User: What surface of the pyocin activator protein PrtN, from Pseudomonadota, does this nanobody cover?

Target: MNTVFLLMAEFGQADIPLEILASKYLGMSRKESAMKAMRGELPFPAFRMGSQKSPWMVRVTDLAEYLDSARKKSTQDWEARQSARH

Starting binder: QLQLQESGPGLVKPSETLSLTCTVSGGPVLTPGTQAGWIRQPPGKGLEWIGHIFHRGRTVYNPSLENRVTISVDTSKNQFSLKLSSVTAADTAVYYCARRDFLDDYSDHRGQGTLVTVSS

Backbone model:
């Protein structure tokens, strides 16, 4: 199943407000996520459309790619642990 | 072991472009969930973040510098670079390249730093 497709089904938009992602994917508050976006301290790019008061946004394709990489790493760690047991 | 090494001129004339390269060894410069970027420390001051580039080529820059900064990557040479245009004496600093992997707990790497002096 394509991760972009699943994210579009969940959020319904190509650019997702970072504040929505903060607790679910980043384990942080809205305020903390905005500070990290401004400092470039997120695992994916974030941007604003227009003014400094515009919300931080994350493109669904960038989020999907990060989530796929995290899933792949977890699967690889699991498989390595299973191989070591045998 | 992943290592980062800065290279470039140590002296740049005012109004010209500062250009530095970071060579990454021991691993790929960019993968998903990583960022490569630049920070600097002016003499007697704290560290200042300049910007990052992500593996698909998107960049995030410090707003105070964004009009003058370009960060790019050359995956064939496993390098990324900094160009800072229209420099002044205020841009004199030790420049560090850095790479962070958000999927690996111990993967923040920084070069040794290179002093760039802006002077006639």
């Amino acid at each position: 199943m394509n991760t972009v497709f699943l994210l579009m089904a969940e959020f319904g938009q190509a650019d997702i407000p970072l504040e929505i992602l903060a607790s679910k994917y980043l384990g942080m508050s809205r305020k903390e996520s905005a500070m990290k976006a401004m400092r470039g301290e997120l695992p994916f790019p974030a941007f604003r459309m227009g003014s400094q008061k515009s919300p931080w946004m994350v493109r669904v394709t960038d989020l999907a790619e990060y989530l796929d990489s995290a899933r792949k790493k977890s699967t690889q760690d699991w498989e390595a642990r299973q191989s070591a047991r045998h | 072991q992943l290592q980062l090494q800065e290279s470039g001129p140590g002296l740049v004339k005012p109004s010209e472009t500062l250009s530095l390269t970071c060579t990454v060894s021991g691993g790929p410069v960019l993968t998903p969930g990583t960022q490569a970027g630049w920070i600097r420390q002016p003499p007697g001051k704290g560290l200042e973040w300049i910007g990052h580039i992500f593996h698909r080529g998107r960049t995030v820059y410090n707003p105070s510098l964004e009009n003058r900064v370009t960060i790019s990557v050359d995956t064939s040479k496993n390098q990324f670079s900094l160009k800072l245009s229209s420099v002044t004496a205020a841009d004199t600093a030790v420049y560090y390249c850095a790479r962070r992997d958000f999927l690996d707990d111990y993967s923040d790497h920084r070069g040794q730093g290179t002093l760039v002096t802006v002077s006639s």

Model: It covers the target's G40 to P45 loop, the helical residues just before it, and a helix face bearing D62, E65, Y66, S69, A70 and K73. All structures and binding outcomes here come from computation, not measurement. Numbering is sequential along each chain, with no antibody scheme.

User: Binder G33 grazes target P43 and Y66, and binder F54 rests on target F44 and P45. Binder R58 touches target P45 and pairs with D62, near the target's R59. Would G33Y+F54L+R58L hurt predicted binding?

Model: Yes, it's predicted to hurt. No reliable pose emerges, so contacts cannot assign blame.

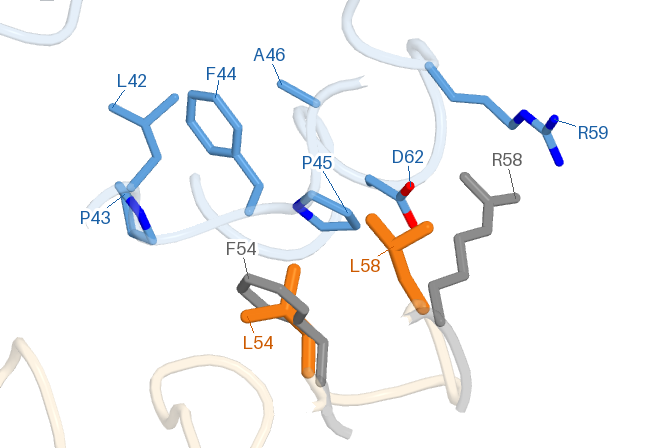
R58L and F54L are overlaid on the earlier pose, old side chains gray and new ones orange, with target residues including F44, P45 and D62 in blue. The close-ups each come from a single predicted structure, whose polar contacts are dashed; the text counts only contacts that most of the models share.

User: Binder R56 forms a salt bridge with target E65. Is G33Y+F54L+R56D modelled as tighter or looser than the start?

Model: Looser, with an uncertain pose. Aspartate might repel target E65, but the other mutations could equally be responsible.

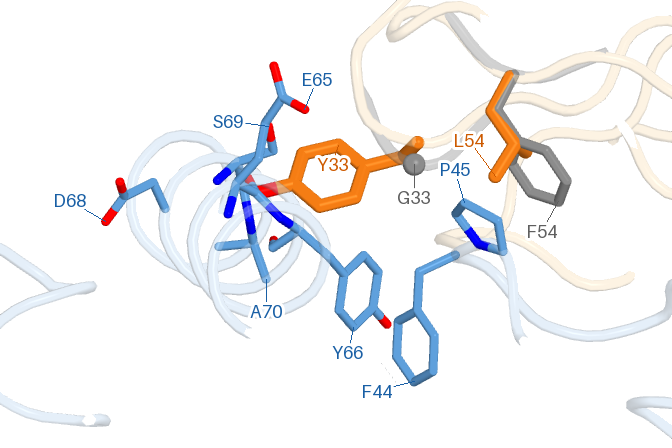
G33Y and F54L are overlaid on the earlier pose near target F44, P45 and Y66.

User: R56A+R100G replaces that same arginine and another that brushes target E41. Does the predicted hold change?

Model: Yes, it loses hold. Placement is unclear, though removing positive charges near target glutamates plausibly costs attraction.

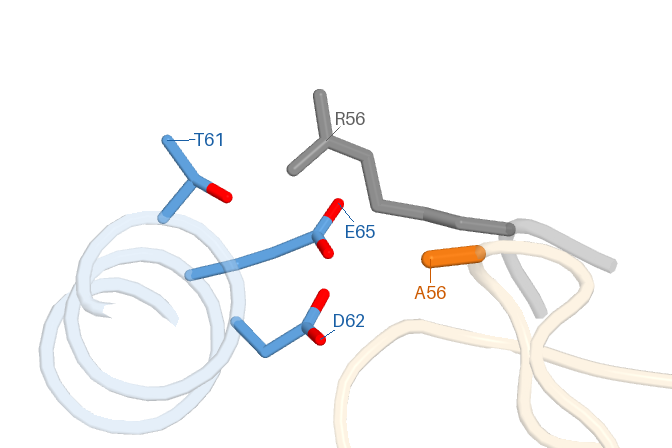
R56A is overlaid on the earlier pose beside target D62 and E65.

User: How would F54S alone, replacing the ring against target F44 and P45, change engagement?

Model: It weakens predicted engagement. No dependable pose results; serine is probably too small and polar for this hydrophobic patch.

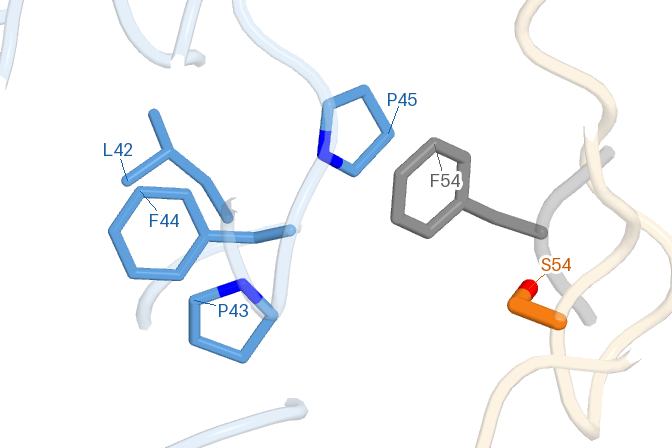
F54S is shown beside target F44 and P45.

User: Binder P32 meets target E65, and binder F102 covers target E41, L42 and P43. Does P32L+F54D+F102Y tighten or loosen the modelled complex?

Model: It loosens it, leaving the pose unresolved. Putting aspartate against the hydrophobic patch is one possible cause.

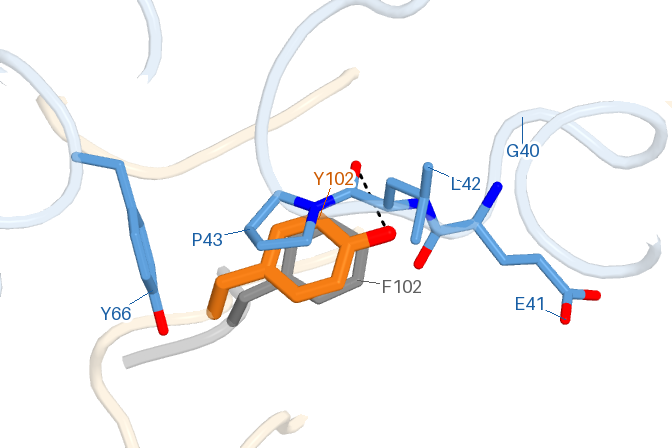
F102Y is shown with target E41, L42 and P43.

User: Does R56K, at the salt bridge to target E65, improve predicted affinity?

Model: No, computed affinity is about steady, and the start remains the current lead. Keeping the charge may suffice, but no trustworthy pose confirms a bridge.

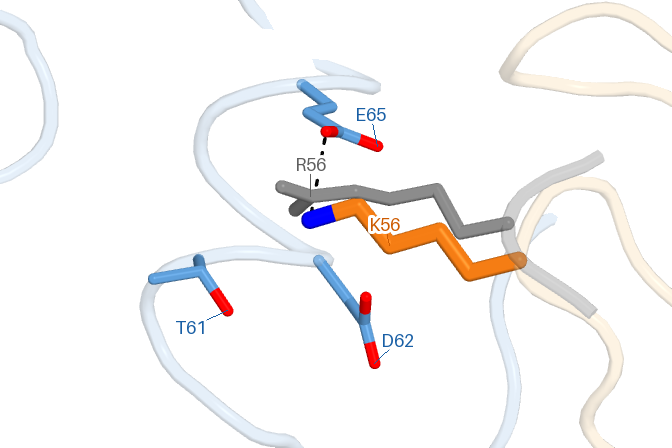
R56K appears near target D62 and E65.

User: Would R58S, replacing the arginine near target P45, R59 and D62, hurt how the binder sticks?

Model: No, it's predicted to help, and this becomes the current lead. Serine still touches target P45. Relief from repulsion by target R59 may outweigh the lost salt bridge to target D62.

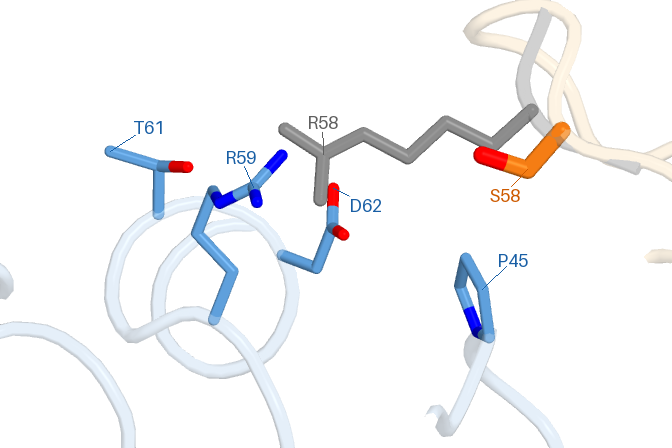
R58S appears with target P45, R59 and D62.

User: Binder Q35 hydrogen-bonds to the target backbone at G40 and L42, while binder D108 has no lasting contact. Relative to the current lead, is Q35N+R56N+D108E modelled as tighter or looser?

Model: Tighter, so all three carry forward. Binder N35 keeps the bond to target G40, and binder N56 bonds to target D62 instead of pairing with E65. Binder H52 and V60 gain contacts with target R39, while binder F54 trades target P43 for G40. A better seat on the loop may explain the gain, but no mutation is isolated.

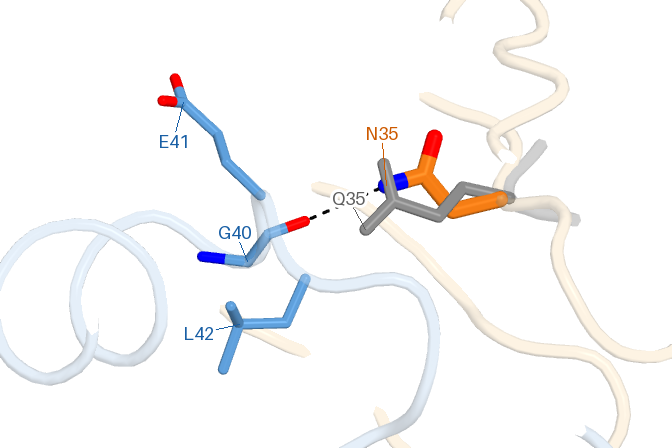
Q35N is shown beside target G40, E41 and L42.

User: Binder G33 lies lightly against target P43 and Y66, and binder D104 skims target K73. With G33M+D104Q, does the binder hold on differently?

Model: Yes, its predicted hold drops sharply. The pose is uncertain, but methionine may not fit where glycine sits.

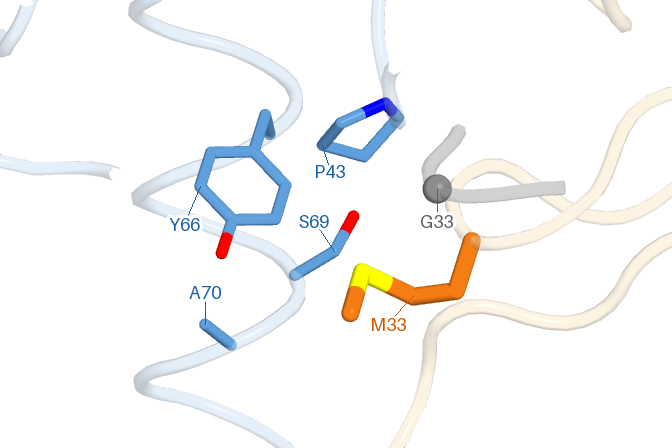
G33M is shown near target P43 and Y66.

User: Binder P32 and, faintly, H55 touch target E65, while binder N35 bonds to target G40. How would P32R+N35S+H55Y change engagement?

Model: It greatly weakens modelled engagement. No convincing pose emerges; larger side chains might crowd the target helix.

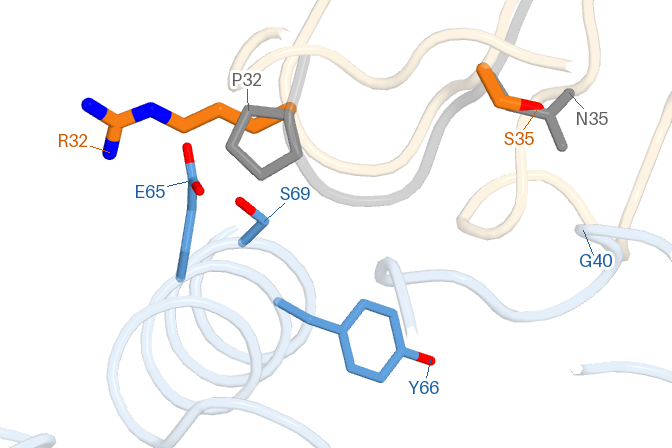
P32R and N35S appear with target G40, E65 and Y66.

User: Binder F54 now covers target G40, F44 and P45, and binder S58 also meets that proline. Does G33V+F54Y+S58N tighten or loosen the computed complex?

Model: It loosens it greatly. The new contacts are unknown, though crowding at binder position 33 is again plausible.

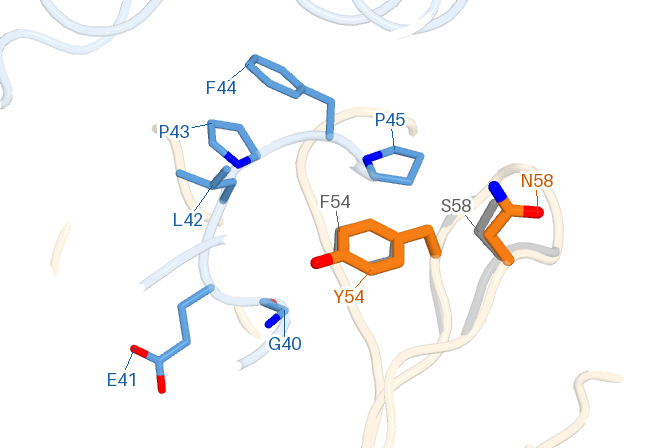
F54Y and S58N are overlaid on the earlier pose along target G40 to P45.

User: P32V+N35Y+F54Y alters residues touching target E65, G40, F44 and P45. Does predicted affinity improve?

Model: No, it's predicted to stay about level, so the current lead stands. Binder V32 additionally reaches target Y66 and S69, binder Y35 leans on target E41, and binder Y54 bonds to the target backbone at G40 and L42. Losses may offset this: binder N56 releases target D62, and binder F102 leaves target E41.

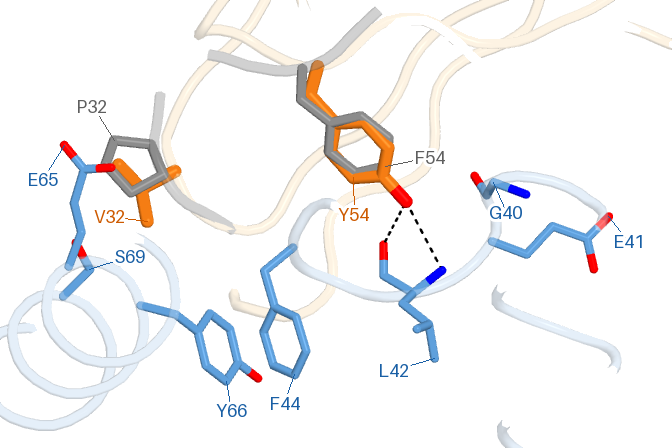
F54Y and P32V appear with target G40, L42, F44 and Y66.

User: Binder V60 sits against target R39 and G40, and binder L103 against target Y66, S69 and A70. Does V60T+L103T alter the hold?

Model: Yes, the expected hold is far weaker. There is no reliable pose, but polar threonines may be poor substitutes for nonpolar packing.

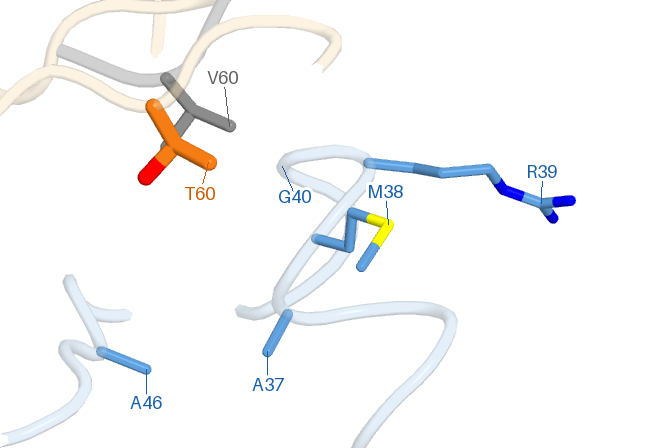
V60T is shown beside target R39 and G40.

User: How would N35G+F54E+N56G, replacing the ring and the asparagines bonded to target G40 and D62, change engagement?

Model: Predicted engagement falls steeply, with placement unresolved. Glycines cannot make those side-chain bonds, and glutamate probably suits the hydrophobic patch poorly.

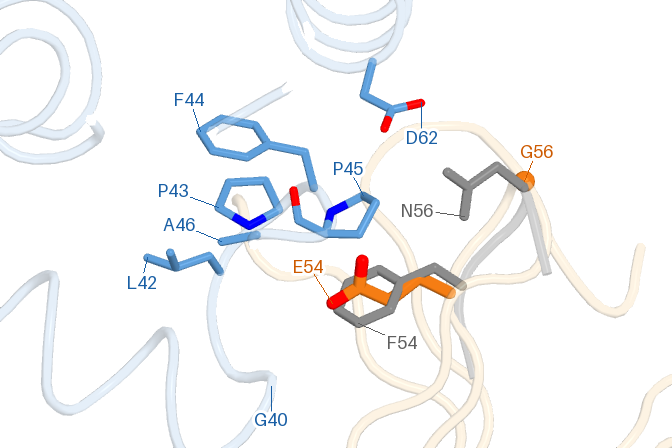
F54E and N56G are overlaid on the earlier pose near target F44, P45 and D62.

User: F54M+N56Y+S58L changes CDR2 residues facing the target's loop and D62. Does the modelled complex tighten or loosen?

Model: It loosens markedly. Without a credible pose, lost aromatic packing and added bulk nearby are only possible explanations.

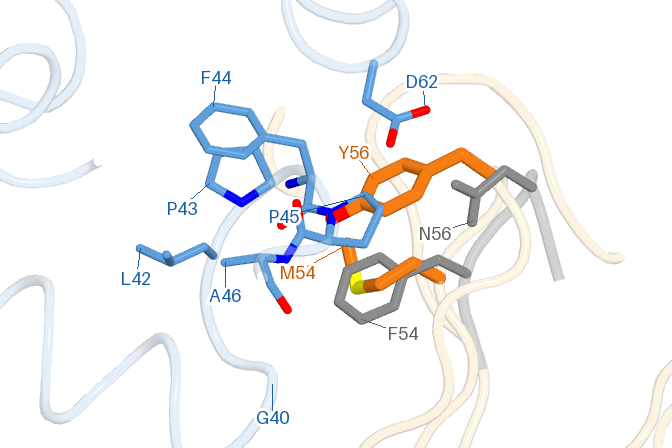
N56Y and F54M are overlaid on the earlier pose beside target F44, P45 and D62.

User: Does P32R+G33I, where CDR1 meets target E65, P43 and Y66, improve computed affinity?

Model: No, computed affinity drops heavily. The pose is unclear, but every design replacing binder G33 fares worse, suggesting little room there, although other mutations always accompany it.

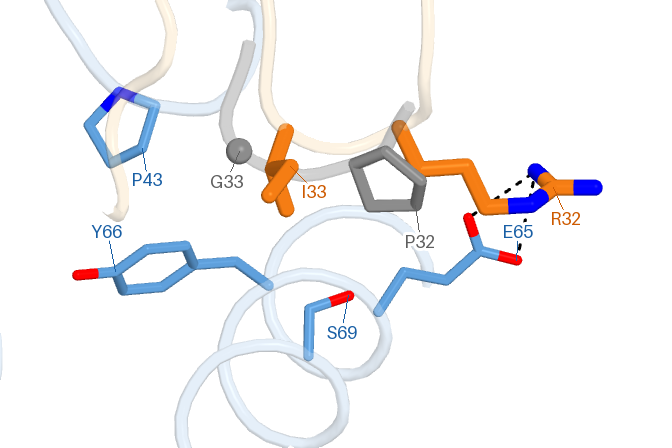
P32R and G33I appear near target P43, E65 and Y66.

User: Binder P28 makes no stable contact, while binder N35 and V60 both meet target G40. Would P28S+N35Q+V60N hurt binding?

Model: Yes, it's predicted to hurt. Binder Q35 regains the bond to target L42, but binder N60 only grazes target G40, and binder W49 and H52 lose target R39. Losing that end of the site may outweigh the gains along the loop.

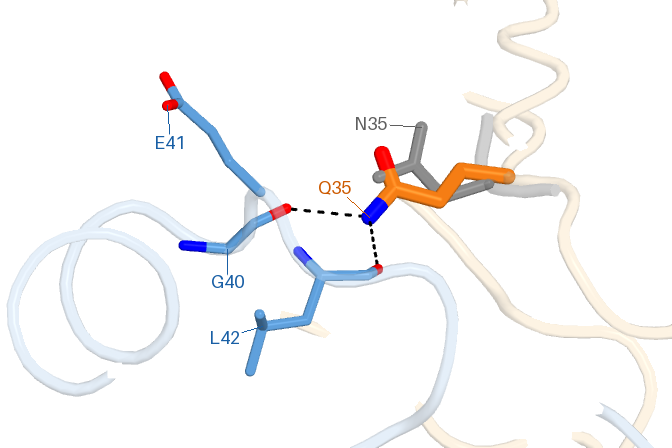
N35Q is shown with target G40, E41 and L42.

User: Binder H52 bonds to the backbone of target R39 and, like binder V60, touches target G40. Is P32V+H52N+V60W tighter or looser than the current lead?

Model: Far looser, by prediction. Binder W60 spans target M38 to G40 and binder N52 bonds to target G40, but binder W49 loses target R39 and binder F54 loses target G40. Tryptophan may displace its neighbours, though contacts hardly explain so large a drop.

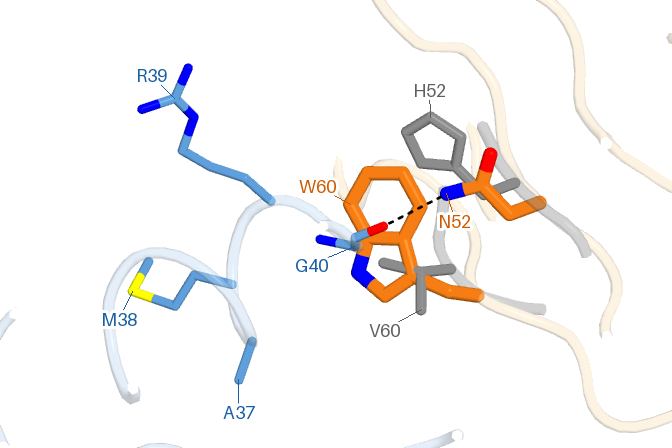
V60W and H52N appear beside target M38, R39 and G40.

User: With N35Y+N56R, replacing the asparagines bonded to target G40 and D62, does the binder hold on differently?

Model: Yes, it's predicted to hold better, becoming the current lead. Binder Y35 and H52 rest on target E41, and binder R56 restores the salt bridge to target E65, which binder H55 also hydrogen-bonds. Binder G33 gains a backbone bond to target P43. Gripping loop and helix together probably helps, though neither mutation earns sole credit.

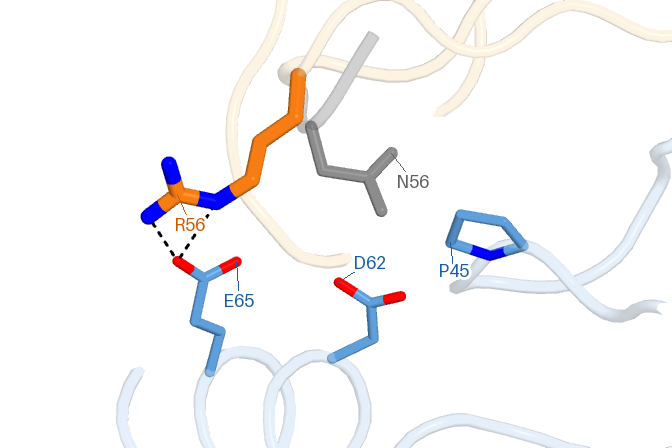
N56R is shown near target P45, D62 and E65.

User: Which design ranks highest overall?

Model: That one, predicted to bind far better than the start, with a moderately confident interface. Its net mutations are Q35Y+R58S+D108E.

Final binder: QLQLQESGPGLVKPSETLSLTCTVSGGPVLTPGTYAGWIRQPPGKGLEWIGHIFHRGSTVYNPSLENRVTISVDTSKNQFSLKLSSVTAADTAVYYCARRDFLDDYSEHRGQGTLVTVSS

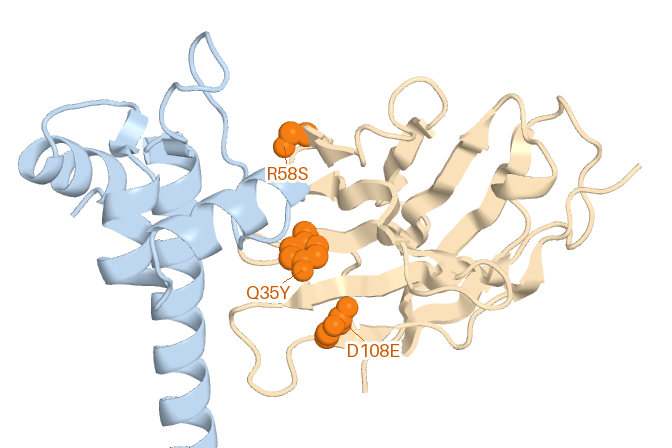
The final complex shows the target in pale blue and the binder in pale orange, with side chains differing from the start as orange spheres.

User: What does this target want from a binder?

Model: Along the target loop, the predictions favor an aromatic ring at binder position 54 over target F44 and P45, glycine at binder 33 beside target P43, and small, neutral serine at binder 58, near target R59. They favor tyrosine at binder 35 against target E41, together with a positive side chain at binder 56 facing target E65.

They also favor keeping binder W49, H52 and V60 around target R39, and hydrophobic binder F102 and L103 on the loop and helix respectively, though none of these is tested alone. On the binder, they argue against small polar or acidic residues at 54 and arginine at 58, and, less certainly, against bulk at 33 and polar replacements at 60 or 103.